Designing a minibinder against a bacterial aldo/keto reductase

The target is a bacterial oxidoreductase of the aldo/keto reductase family. The site is formed mostly by loops, including those near the end of the chain, and mixes aromatic, polar and charged side chains.

Target sequence: MRHVVSLYNGIEMPLVGLGVFKTNDQKEMDNAVRYALEAGYRSFDTAQMYQNEHILGESLRRLDIVRSDVFLTSKLDNPNQGYDKALLSFEESLRKLKTDYLDLFLIHWPGQKRSRLIESWRALERLHKEGRIRAIGVSNCMKRHLQWMAEDCDVMPAVNQIERHPLLNQNGLAQWCTQRGIQVEAWGPLVRGSFDFPQIREMAARYGKTPAQIILRWNVQSGYAVIPKSVHRDRIFENIDLFDFALDEADMRAIDAMDTGGRTSFDPETFDF

The starting binder has 76 residues and meets the target with its second and third helices: MSESERLLEELRREFVEAWEAYKEAKARASSPEERKEAMKRFTSRLMSAFKRLKERSNEETAKEGWHMMFEFFDRH

Co-folded model of the target and the binder:
């Protein structure tokens, strides 16, 4: 994969990764990973919460992947937050994924308990220092959560993975992160399947692309990584075919203007566990 | 059925009720603000139901309830 971004510590992260949420069948995962590698993906995003790390790990083993050729991400599940719990569950993730290190490990949700978030992050800082994780980051963190970490911790997140799509672009947060060397990665870019927007369809026709490609390109062209999810070969190939066109400035602004604050999931400012 | 199974079945029923109310509110919504408020009420009801289960259950059942809430929300 030649389309990467450099994290602040020099690690290269592919701009397009395969999200494997809800891929819980071994044969289905084997096929999705094979299609993704064929299409040029070199980044895979899972989580402890998805309960499929062992399935993804087995697929990578079956395909005889050179470990250093892929960028592998997992995430600390909410019940596993806390210093000791994070350390223990990380070892379990490595065992399931059949690897001795991760490229990126994220705290999945910040919650509302400052001390729990900080203790979880200190575990990730230790694992990072020990070389077990090449880059450490967070997901669903707002400015408030990141400021807690800036005040109490030694290492700032390399990545913040957030919900980002035309109805919820979070440009203020994304710019705030970028200014501080925190790479934004968009989850849910295709609006949980509700992405049939007239403006996007019109653009797709003009550019000779699909509505999904327009939205994914908008994210990437804004400077953000994406992790679209599919197990279907045609979608997997389509979702990475983003680098033979560019949206003009007016179209980028038009997509930015579609924002309604339309979250499709929990609000990180209030969600706790 | 066990107490854990009973508590988890109650949680699922509360999720279904919250979802049905959300669908009705979304259908009546005439603005982005109303749709956003409908989603906020839905996620608040899911969180409240999970919190009640967590207070009444052991750690393993609470973890299962958490995964059930995540799966329910993502499916709907």
């Amino acid at each position: 994969m030649r389309h990467v971004v450099s994290l602040y510590n020099g690690i290269e992260m592919p701009l397009v990764g395969l999200g494997v949420f809800k891929t819980n069948d071994q044969k289905e995962m084997d096929n999705a990973v094979r299609y993704a590698l064929e299409a040029g993906y070199r980044s895979f995003d899972t989580a402890q919460m998805y309960q499929n790390e062992h399935i993804l790990g087995e697929s990578l083993r079956r395909l005889d992947i050179v470990r250093s050729d892929v960028f592998l991400t997992s995430k600390l599940d909410n019940p596993n937050q806390g210093y000791d719990k994070a350390l223990l569950s990380f070892e379990e993730s490595l065992r399931k994924l059949k690897t001795d290190y991760l490229d990126l490990f994220l705290i999945h949700w910040p919650g509302q308990k400052r001390s729990r978030l900080i203790e979880s992050w200190r575990a990730l800082e230790r694992l990072h220092k020990e070389g077990r994780i090449r880059a450490i980051g967070v997901s669903n963190c707002m400015k408030r959560h990141l400021q807690w970490m800036a005040e109490d911790c030694d290492v700032m997140p390399a990545v913040n993975q957030i919900e980002r799509h035309p109805l919820l672009n979070q440009n203020g947060l994304a710019q705030w992160c970028t200014q501080r060397g925190i790479q934004v990665e968009a989850w849910g870019p295709l609006v949980r399947g509700s992405f049939d927007f007239p403006q996007i369809r019109e653009m797709a026709a003009r550019y000779g692309k699909t509505p999904a490609q327009i939205i994914l390109r908008w994210n990437v062209q804004s400077g953000y990584a994406v992790i679209p999810k599919s197990v279907h070969r045609d979608r997997i190939f389509e979702n990475i075919d983003l680098f033979d066109f560019a949206l003009d400035e007016a179209d980028m602004r038009a997509i930015d203007a579609m924002d309604t604050g339309g979250r499709t999931s929990f609000d990180p400012e209030t969600f706790d566990f | 059925m066990s107490e854990s199974e009973r508590l988890l079945e109650e949680l699922r029923r509360e999720f279904v009720e919250a979802w049905e109310a959300y669908k009705e509110a979304k259908a009546r919504a005439s603005s982005p603000e109303e749709r956003k408020e409908a989603m906020k009420r839905f996620t608040s009801r899911l969180m409240s139901a999970f919190k009640r289960l967590k207070e009444r259950s052991n750690e393993e059942t609470a973890k299962e309830g958490w995964h059930m809430m995540f799966e329910f929300f993502d499916r709907h």

All structures and binding effects described here are computed, and none has been measured. Each variant is made from the working design, the best so far, and compared with it. Mutations are always in the binder.

What does E59->Q do to a glutamate that forms a salt bridge with target K85? The variant is predicted to bind worse. Glutamine only grazes K85, which suggests that the negative charge matters here.

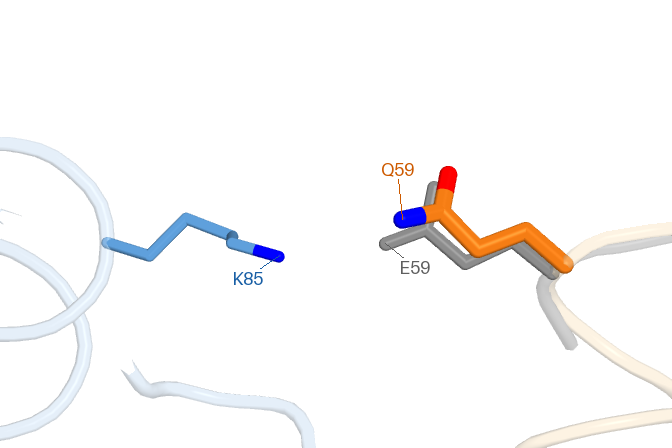
E59->Q beside target K85, with the old side chain in gray, the new one in orange and the target in blue. Only one of the repeated predictions is pictured each time, with dashes for its possible hydrogen bonds; only those that persist from model to model count as bonds in the text.

What follows from T43->F, where threonine rests against target F266? Binding is predicted to be far worse, and no reliable placement of the binder emerges. A phenyl ring is probably too bulky for this spot.

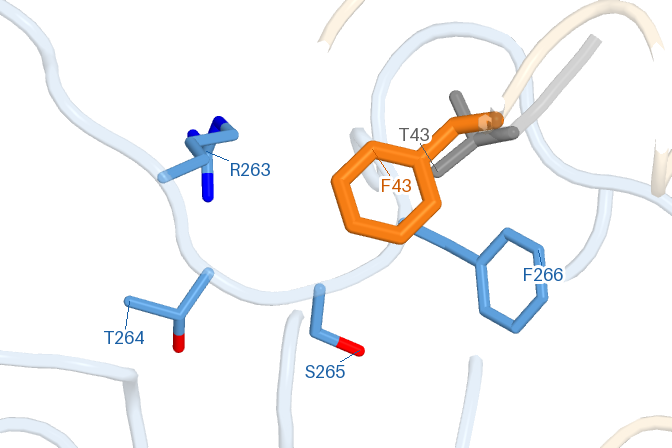
T43->F with target residues R263 to F266.

How does M69->D/E71->R/D74->V fare? M69 lies against target F266 and F271, and E71 brushes target Q51. D74 touches target F21, hydrogen-bonds through its backbone to K22 and R192, and forms a salt bridge with R192. This variant is expected to be a weaker binder. It docks differently, with D69 making no lasting contact, R71 grazing target T178, and V74 grazing target V4 and L15. Placing a charge beside aromatic rings and removing a salt bridge could both contribute.

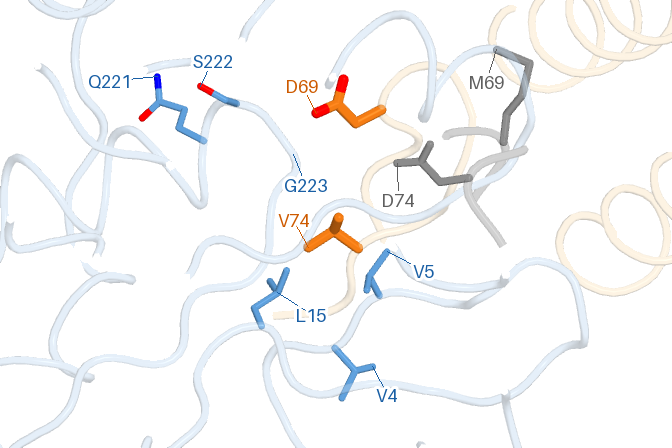
D74->V and M69->D with the binders superimposed, showing target V4, V5, L15 and Q221 to G223.

What about F73->H, at a ring that lies along target T264, S265 and F266? The mutation is expected to hurt. Histidine keeps S265 and F266, and its backbone hydrogen-bonds to target R192, but both it and binder M39 lose T264. The position seems to prefer a nonpolar side chain.

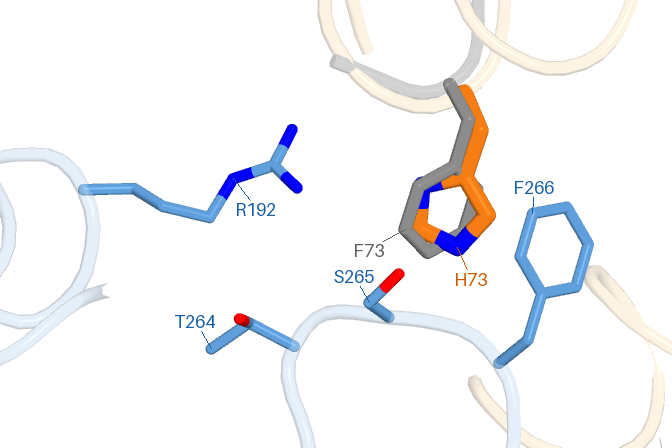
F73->H with target R192, T264, S265 and F266.

What is the effect of E59->D/F70->L/D74->V? E59 and D74 pair with target K85 and R192, while F70 sits among target F21, M49 and Y50. The combination is predicted to bind worse. D59 loses K85, perhaps because it is too short, and L70 retains only M49. V74 touches F21 and K22 and keeps the backbone bond to R192 without the salt bridge. Binder F73 also leaves target F266, and no single loss can be blamed.

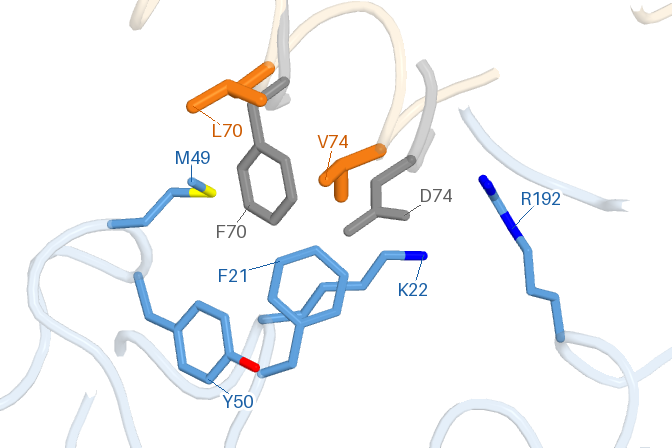
D74->V and F70->L with target F21, K22, M49, Y50 and R192.

Does K63->L matter, given that the lysine leans on target P79? Predicted binding is about the same, so the lysine stays. Leucine also reaches P79, suggesting that a hydrocarbon chain is enough. Elsewhere, binder F73 loses target F266, and binder D74 its salt bridge to R192.

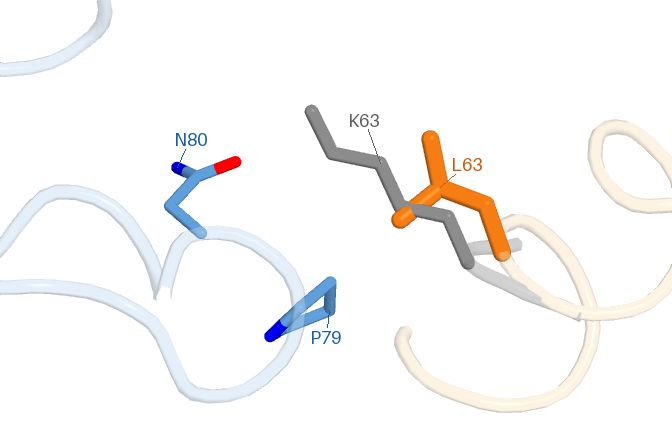
K63->L with target P79 and N80.

What happens with L46->I, where leucine meets target F266? The result is expected to be a weaker binder. Isoleucine still meets F266, so the contacts do not explain the drop. Its branching near the backbone may suit the helix less well.

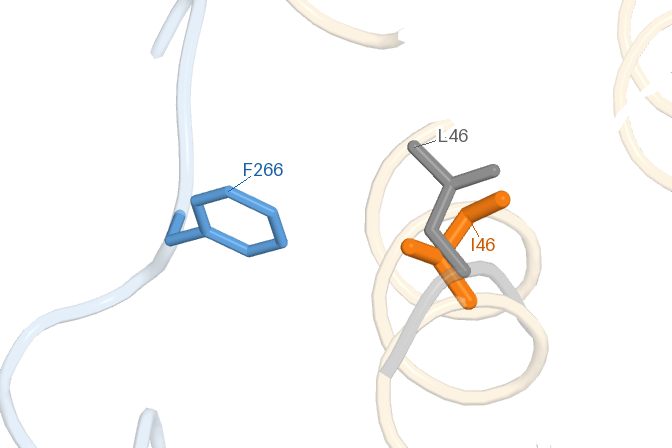
L46->I beside target F266.

How does the design respond to M47->Q, at a methionine touching target F266 and F271? It is predicted to bind better, and this variant becomes the working design. Glutamine keeps F271 and adds a hydrogen bond to the backbone of target D272. That bond plausibly outweighs the loss of F266 contact by both this residue and binder F73.

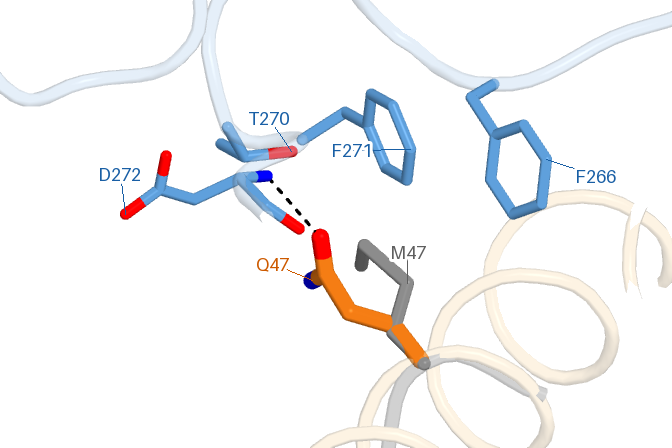
M47->Q with target F266, T270, F271 and D272.

What comes of K54->F/K63->Y/W66->I? K54 lies against target F273 and hydrogen-bonds to its backbone, though close to the like charge of target R116. K63 touches target P79. W66 contacts target M49, N78, P79 and F271 and hydrogen-bonds to D77. These mutations are expected to hurt badly, leaving no dependable model of the complex. The removal of hydrogen-bonding groups at 54 and 66 may be involved, but the cause cannot be isolated.

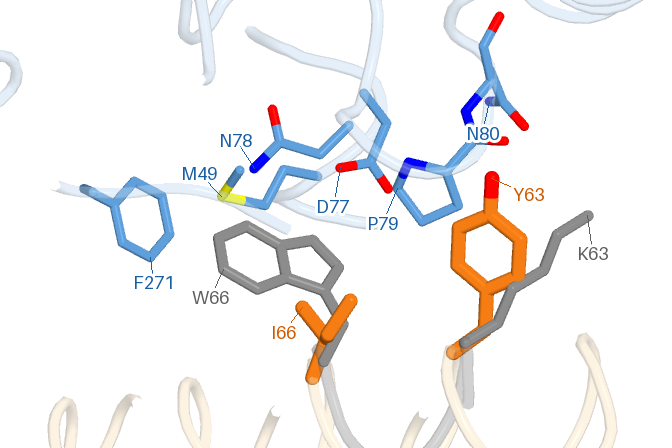
W66->I and K63->Y overlaid on the working design, with target M49, D77 to N80 and F271.

And W66->H, which replaces that same tryptophan with its many neighbors and its bond to target D77? The variant is predicted to bind far better and is carried forward. Histidine contacts target N78 and P79 and hydrogen-bonds to N78. Binder H67 shifts its hydrogen bond from target D77 to Q51, while binder F70 trades target F21 and Y50 for W109 and F266. The smaller polar ring may both suit this loop and let the helix settle more favorably.

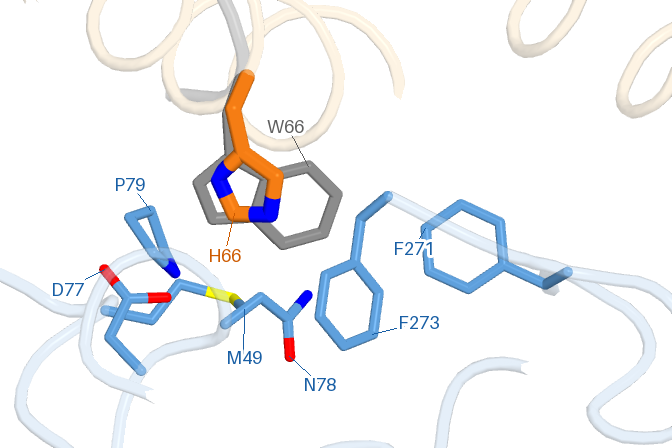
W66->H with target M49, D77 to P79, F271 and F273.

Where does M39->Q/F50->I/H66->L lead? M39 touches target T264, F50 lies against target F273, and H66 hydrogen-bonds to target N78. A much weaker binder is expected. Q39 only skims target R263 to S265, I50 has no lasting contact, and L66 touches P79 and F273 without the bond to N78. Binder K54 also loses its bond to the F273 backbone. The result fits a need for polarity at 66, though the other mutations may matter as much.

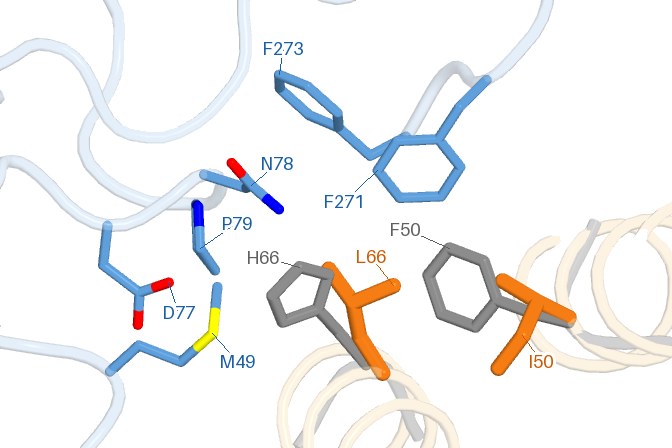
H66->L and F50->I with target M49, D77 to P79, F271 and F273.

What does E14->I do, at a first-helix residue with no persistent target contact? Predicted binding is essentially unchanged, and the mutation is not kept. Binder F73 regains target F266, but I14 itself remains away from the target, which probably explains the lack of effect.

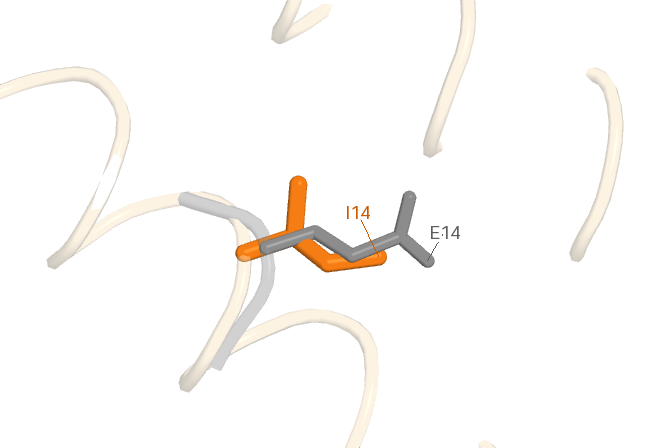
E14->I, with no target residue near enough to be drawn.

How does M39->L/K51->L/F73->L compare? M39 touches target T264, and K51 has no regular partner. F73 lies along target T264 and S265, with its backbone bonded to R192. Together the mutations are expected to help, and all three enter the working design. L39 keeps T264, L51 reaches target F273, and L73 sits against S265 and F266. Binder K54 gains side-chain contact with F273, while binder D74 loses its backbone bond to target K22. Better nonpolar cover of the target's phenylalanines is a likely reason, though no one mutation can take the credit.

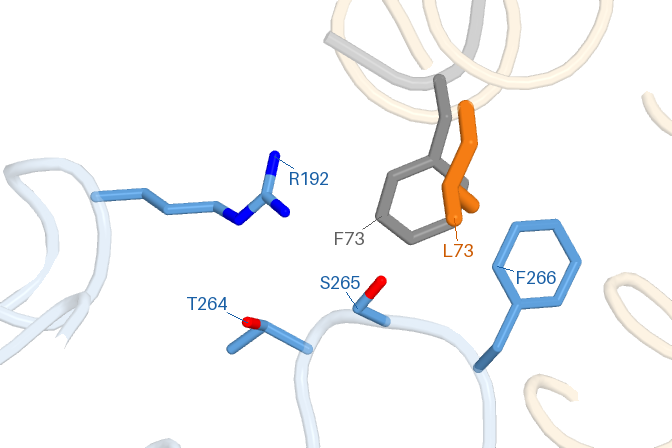
F73->L with target R192, T264, S265 and F266.

What is the result of K36->H/L39->E/D74->N? K36 touches target G261 and hydrogen-bonds to the T260 backbone, and L39 meets target T264. D74 contacts target F21 and forms salt bridges with K22 and R192. The variant is predicted to bind worse. H36 keeps only G261, and E39 merely brushes target R263. N74 retains F21 and makes backbone bonds to K22 and R192, but lacks the charge for salt bridges. Any of these losses could be responsible.

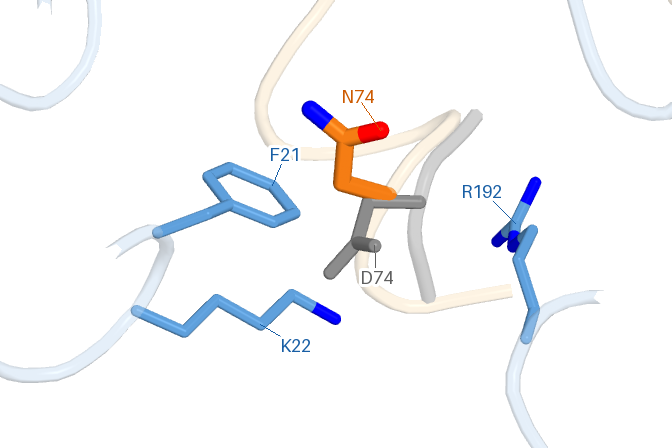
D74->N with target F21, K22 and R192.

The best design overall carries M39->L/M47->Q/K51->L/W66->H/F73->L. It is predicted to bind far better than the starting design, and its interface is modelled with confidence.

Final sequence: MSESERLLEELRREFVEAWEAYKEAKARASSPEERKEALKRFTSRLQSAFLRLKERSNEETAKEGHHMMFEFLDRH

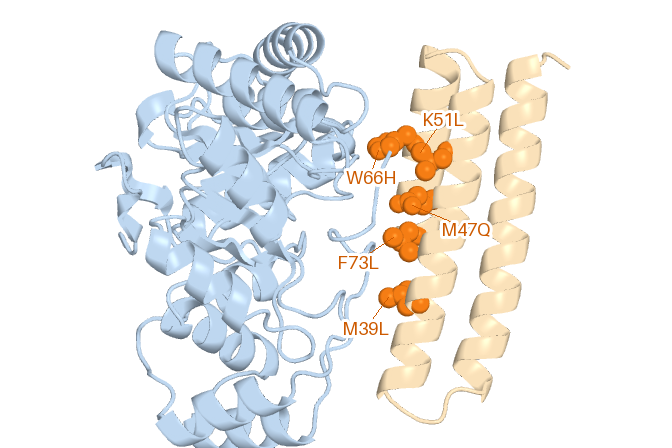
The final complex, with the target in pale blue, the binder in pale orange and the side chains that differ from the start as orange spheres.

For this target, the predictions favor nonpolar cover over F266, F271 and F273, supplied by binder L46, F50, L51, M69, F70 and L73, with L39 against target T264. They favor a small residue at binder position 43 and well-placed hydrogen bonds around the edge: H66 to target N78 above all, and Q47 to the D272 backbone. Binder E59 is best kept opposite target K85. Less certainly, since they were changed only in combinations, the same goes for binder D74 opposite target K22 and R192, and for the lysines at binder 36 and 54. Binder position 63 accepts lysine or leucine.

The predictions argue against a bulky ring at binder 43, isoleucine at 46, histidine at 73 and loss of the charge at 59. Polar residues at 39 or 69 and aliphatic ones at 66 also appear unfavorable, although these too were tried only alongside other mutations.